A minibinder against an IS110 family transposase

An arginine on one of the target's helices stands at the center of this binding site, offering a positive charge, hydrogen-bond donors and a long aliphatic stem. The target is an IS110 family transposase from Erysipelotrichales, possibly a single domain of it, and the binder has 68 residues. All structures and binding effects here are computed, not measured, and may be mistaken.

Target sequence: MMEGPIISIDVSNGNSHYILFEKNNKKVGGVHKINHDVEGFAHLKTDIKMLSDKVGEEVCVVYEATGVYTRPLQRFLEKNDIKKYIISPLESARKRKEGIHSKKTDKLDPIAISKVYYDRQ

Starting binder: SRFLEEIRAVNPDDPDAVRQTVEIMERSEDDPAYIEMLEVAISILERIDTPEGRRMYRHFKLDLFFLQ

That arginine is R71. In the starting model it hydrogen-bonds to the backbone of binder M25 and E26 and to Y34, and forms a salt bridge with E29. The binder's fourth helix supplies the remaining contacts. Its M56, H59 and F60 gather around target V68 and Y69, while L62, F65 and F66 cover a largely nonpolar patch that includes target V38, F41, P72 and F76. Binder D63 and L67 meet a second target arginine, R75. Every mutation below is in the binder, and each variant is built from and compared with the running best, initially the starting design.

1. R55L ranks about level with the starting design and is not kept. The arginine, on the fourth helix, only grazes N13 in a target loop, whereas leucine rests against it. Closer contact with this polar residue brings no evident gain.

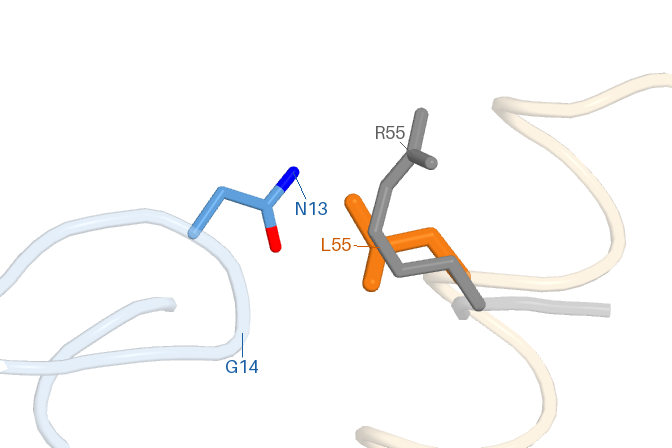
R55L beside target N13 and G14, with the old side chain in gray, the new one in orange and target residues in blue. In every panel, a dashed line is a polar contact in that particular model; the discussion ignores those that don't recur across predictions.

2. H59N ranks higher and becomes the running best. Histidine hydrogen-bonds to the backbone of target V68 and touches V68, Y69 and P72. Asparagine keeps the bond and the P72 contact with a smaller side chain. Elsewhere, binder R55 settles against target N13, M56 reaches V68, and the backbone of Q68 bonds to target K79. A compact polar group may satisfy the target backbone while leaving its neighbors more room.

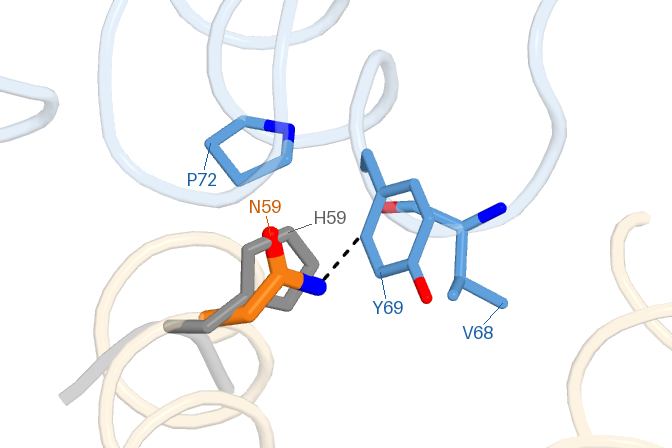
H59N with target V68, Y69 and P72.

3. M56F ranks higher again and is carried forward. Methionine lies against target V68 and Y69, while phenylalanine lies against V68 and N13. The bond from binder Q68 to target K79 disappears. A less flexible hydrophobic side chain may suit this part of the fourth helix, though the exchange of contacts does not by itself explain the gain.

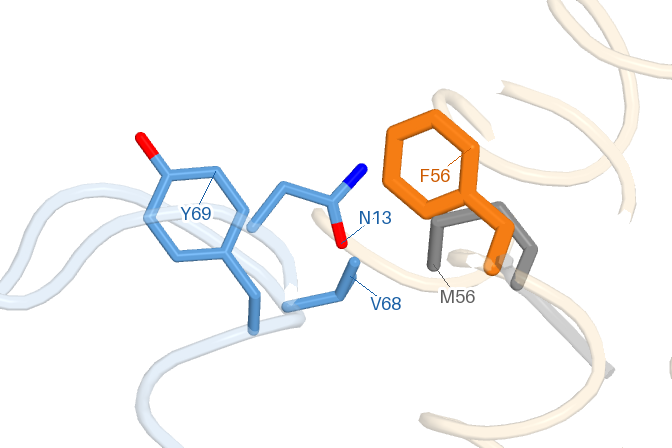
M56F with target N13, V68 and Y69.

4. E29K/R55K leaves the ranking essentially unchanged, and neither mutation is retained. E29, in a binder loop, lies along target R71 and pairs with its charge, whereas lysine hardly reaches it. Position 55 stays in contact with target N13. Tolerance of a charge reversal suggests that this salt bridge contributes little, perhaps because water competes for both partners.

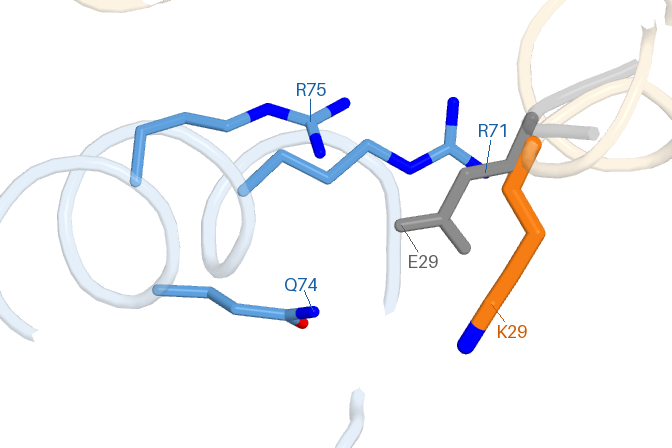
E29K with target R71, Q74 and R75.

5. R55K alone also ties with the running best and is set aside. Lysine preserves both the positive charge and the contact with target N13. Its neutrality makes it unlikely that it hides a substantial cost of E29K in the previous variant.

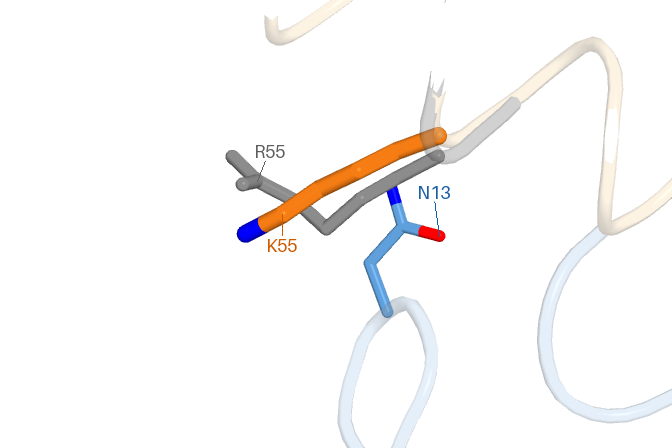
R55K beside target N13.

6. With L67N the design ranks lower, so leucine stays. Both side chains touch target R75 from the end of the fourth helix. Leucine may fit better against the arginine's aliphatic stem, and asparagine is also less favorable in a helix.

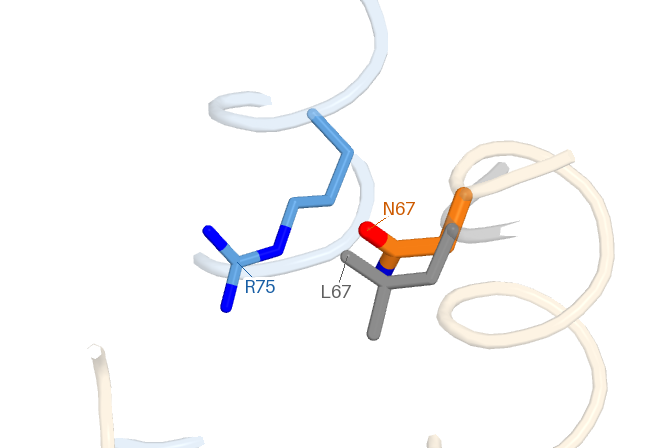
L67N beside target R75.

7. L67E ranks far lower and is discarded, even though glutamate keeps the contact with target R75 and adds a salt bridge. Binder D63 already pairs with that arginine, so a second acid may add little while removing nonpolar cover. Both polar replacements point to a preference for hydrophobic contact at position 67.

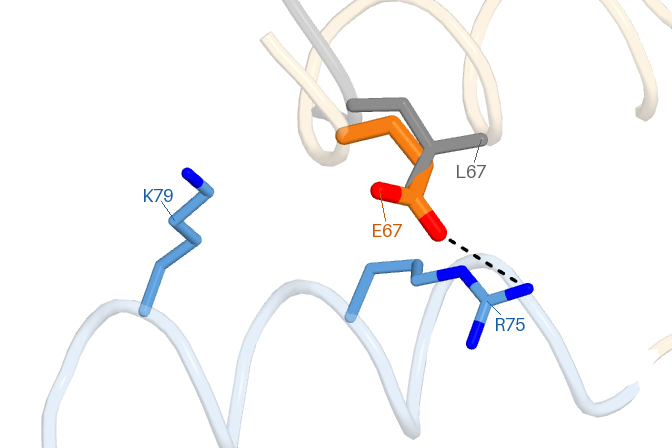
L67E with target R75 and K79.

8. The pair F56L/F66E falls far down the ranking and is dropped. Leucine at 56 gives up contact with target V68, meets Y69 and forms a backbone hydrogen bond with N13, while binder N59 gains a bond to target H36. In the running best, F66 lies against target F41, P72, R75 and F76. Glutamate loses F41 and P72 but gains a salt bridge and a backbone hydrogen bond with K79. Replacing a ring with a charge on this nonpolar patch is the likelier cause, although the two mutations are not separated.

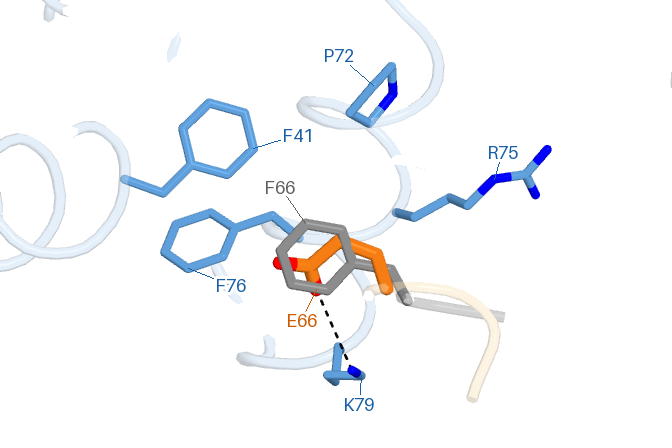
F66E with target F41, P72, R75, F76 and K79.

9. D63Y also ranks far below the running best and is not adopted. Aspartate, on the fourth helix, forms a salt bridge with target R75. Tyrosine loses that bridge and spreads across R71, P72 and R75. Binder F56 also gains contact with target Y69, and the F66 backbone bonds to R75. The wider contact apparently cannot replace a negative charge near two arginines.

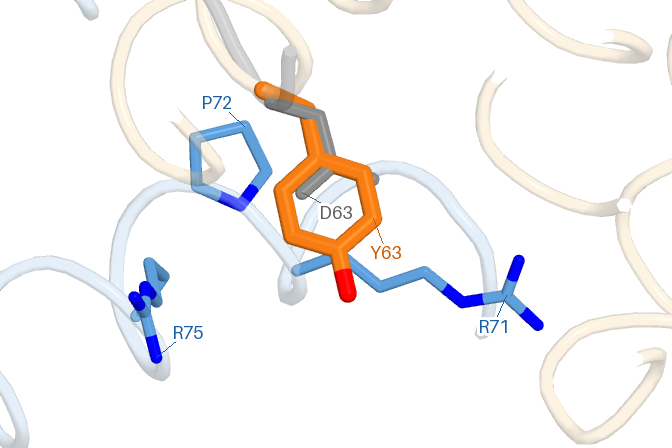
D63Y with target R71, P72 and R75.

10. L62R/Q68M ranks far lower and is rejected. The variant cannot be placed reliably on the target, so its contacts are unknown. In the running best, L62 nestles among target H36, D37, F41 and P72, while the terminal Q68 only brushes K79. A long, charged arginine in the leucine's place is the more plausible problem, but neither mutation is tested alone.

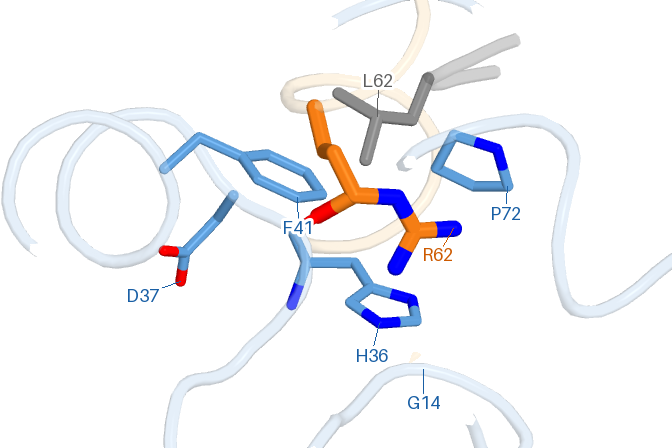
L62R with target G14, H36, D37, F41 and P72.

11. F60M/L67M produces a much lower rank, and the running best stands. F60 rests on target V68, which methionine scarcely reaches, while position 67 still touches target R75. Both replacements are hydrophobic, so shape or rigidity probably matters at one or both positions. The weakened V68 contact is the visible change, but L67M may share the cost.

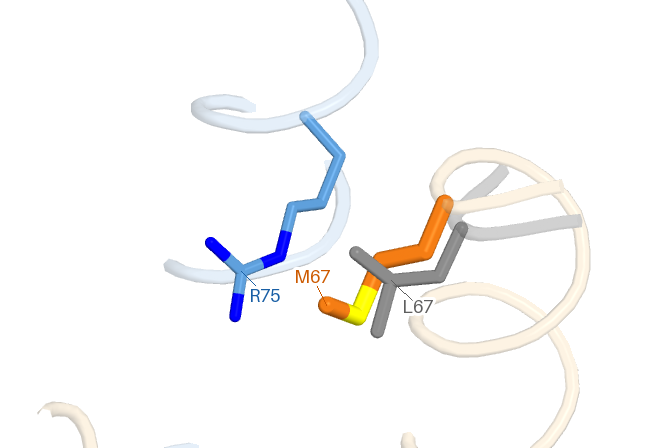
L67M beside target R75.

12. D63R/F65H ranks far lower too and is left behind. No dependable binding geometry emerges. The mutations remove the acid that pairs with target R75 and the phenylalanine that covers target V38. Repulsion between arginines would agree with the need for an acid suggested by D63Y, though the more polar histidine could also contribute.

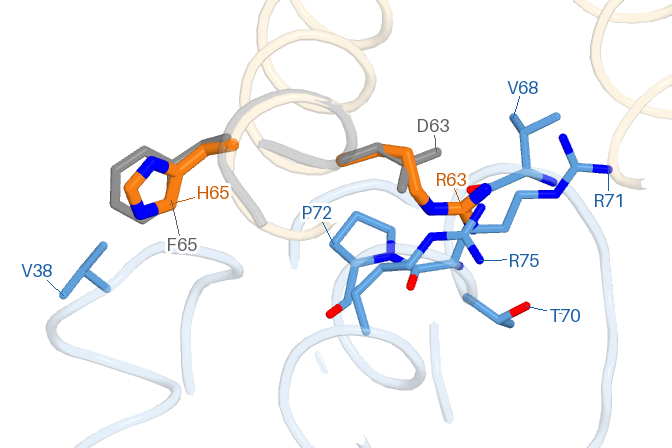
D63R/F65H laid onto the earlier design's pose, with target V38, V68, T70, R71, P72 and R75.

13. E29Q/N59T ranks lower and is not kept. Glutamine loses the salt bridge and most of the contact with target R71. Threonine touches target Y69 and P72, as asparagine now does, but lacks the hydrogen bond to the V68 backbone. Since E29K is tolerated, the missing bond at position 59 is the stronger suspect.

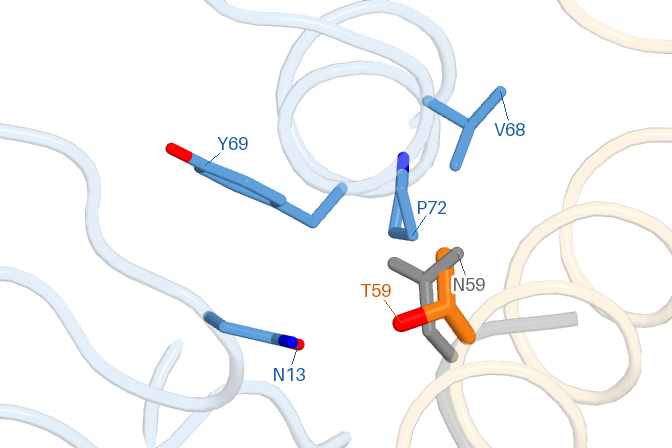
N59T with target N13, V68, Y69 and P72.

14. For E26K/E29D the rank is again lower, and both glutamates remain. Lysine at 26, on the second helix, preserves the backbone hydrogen bond to target R71 but loses contact with V68. Aspartate at 29 forms salt bridges with both R71 and R75. The added ion pair brings no net benefit, and the contacts do not establish which mutation is responsible.

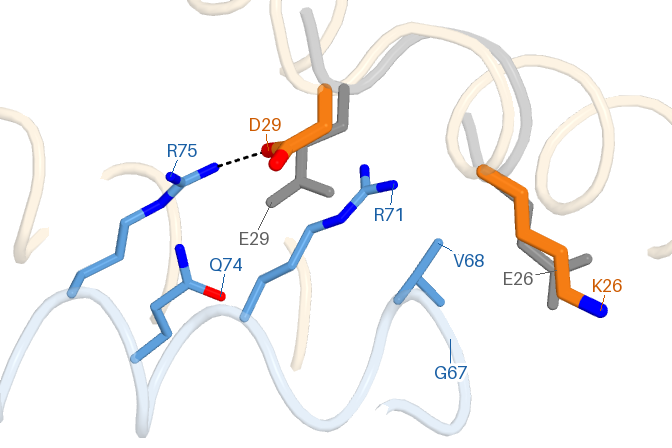
E26K/E29D with target G67, V68, R71, Q74 and R75.

15. F56L/D63E ranks higher, and both mutations enter the running best. Leucine at 56 exchanges contacts with target N13 and V68 for one with Y69. Binder V22 now reaches V68, and R55 leaves N13. Glutamate at 63 keeps the salt bridge to target R75, and its longer chain also lies against R71 and P72. It thus combines the reach of tyrosine with the charge of aspartate, a plausible advantage, though the credit belongs to the pair. The result also strengthens the case against F66E in variant 8, which shares F56L.

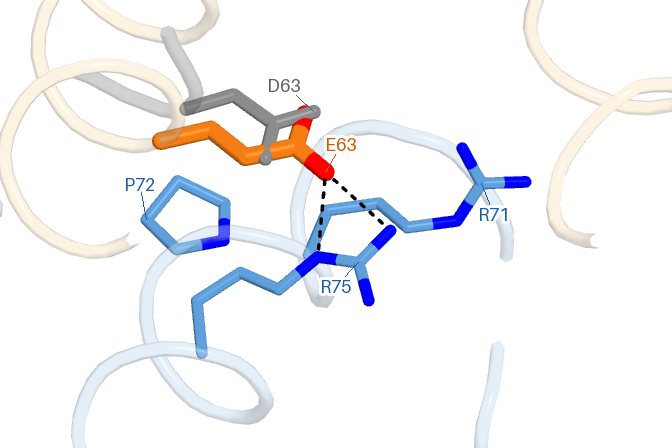
D63E with target R71, P72 and R75.

16. F66Y makes no appreciable difference to the ranking, so phenylalanine is retained. Tyrosine preserves the contacts with target F41, R75 and F76 and extends to K79, to which the backbone of binder Q68 bonds again. The shared aromatic ring seems to be what matters, with the hydroxyl merely accommodated.

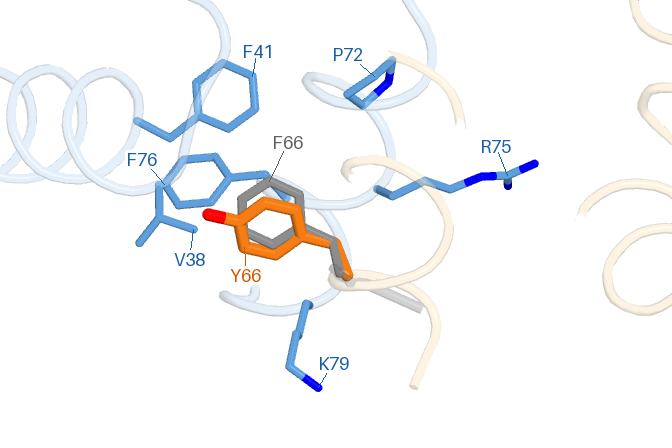
F66Y with target V38, F41, P72, R75, F76 and K79.

17. I35E/R55Q ranks on a par with the running best and is not carried forward. Position 35, on the third helix, has no persistent target contact with either side chain. R55 now rests against target Y69. Glutamine keeps that contact, touches N13 and hydrogen-bonds to its backbone. As with leucine and lysine, position 55 seems indifferent to the change.

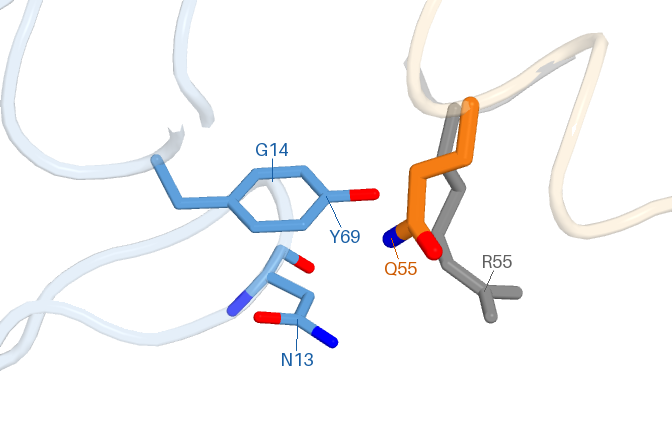
R55Q with target N13, G14 and Y69.

18. E26R/E29P ranks about the same, leaving the running best in place. Arginine at 26 loses contact with target G67 and V68 but keeps the backbone hydrogen bond to R71. Proline at 29 gives up the salt bridge, still lies against R71, and bonds to target R75 through its backbone. Neither acid appears essential, and a positive charge at 26 is unlikely to be the whole explanation for variant 14.

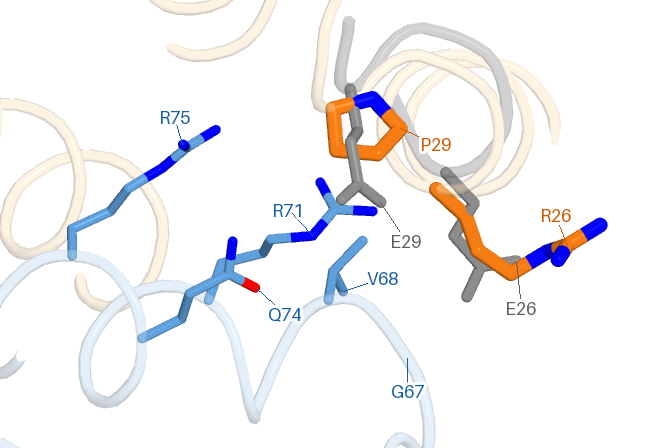
E26R/E29P with target G67, V68, R71, Q74 and R75.

The best design overall is variant 15, which differs from the start by M56L/H59N/D63E. It ranks far higher than the starting design, and its interface is predicted with confidence.

Final binder: SRFLEEIRAVNPDDPDAVRQTVEIMERSEDDPAYIEMLEVAISILERIDTPEGRRLYRNFKLELFFLQ

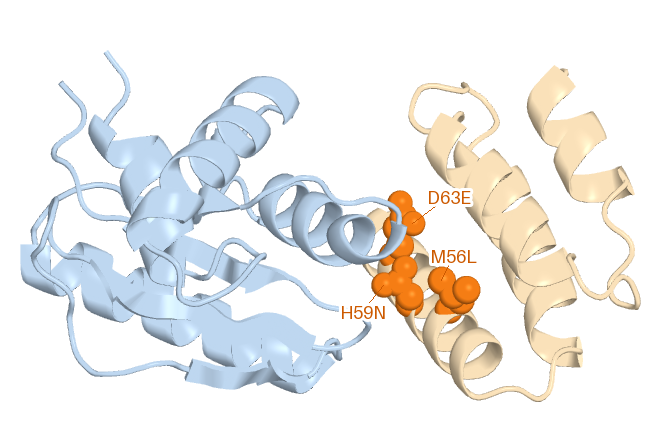
The final complex, with the target in pale blue, the binder in pale orange and the side chains that differ from the start as orange spheres.

Against this target, the predictions favor a binder whose fourth helix combines close hydrophobic contact with well-placed polar groups. Binder position 63 calls for an acid facing target R75, with glutamate in the best design. Position 59 favors a compact side chain that can hydrogen-bond to the target V68 backbone, as asparagine does. Leucine suits position 67 beside R75, and either phenylalanine or tyrosine suits 66 against F41 and F76. Position 56 takes a hydrophobic residue, finally leucine against Y69. Binder L62 by target F41 and P72, F60 on V68 and F65 on V38 are best preserved, although that evidence comes only from paired mutations.

Target R71 is held by the backbone of binder residues 25 and 26 and by Y34, and its salt bridge to E29 appears dispensable. Binder position 55 accepts varied side chains. The predictions disfavor removing the acid at 63, putting polar residues at 67, and placing charges on the nonpolar patch at 62 or 66. At 66 and 67, even a new salt bridge comes with weaker predicted binding when it takes the place of hydrophobic contact.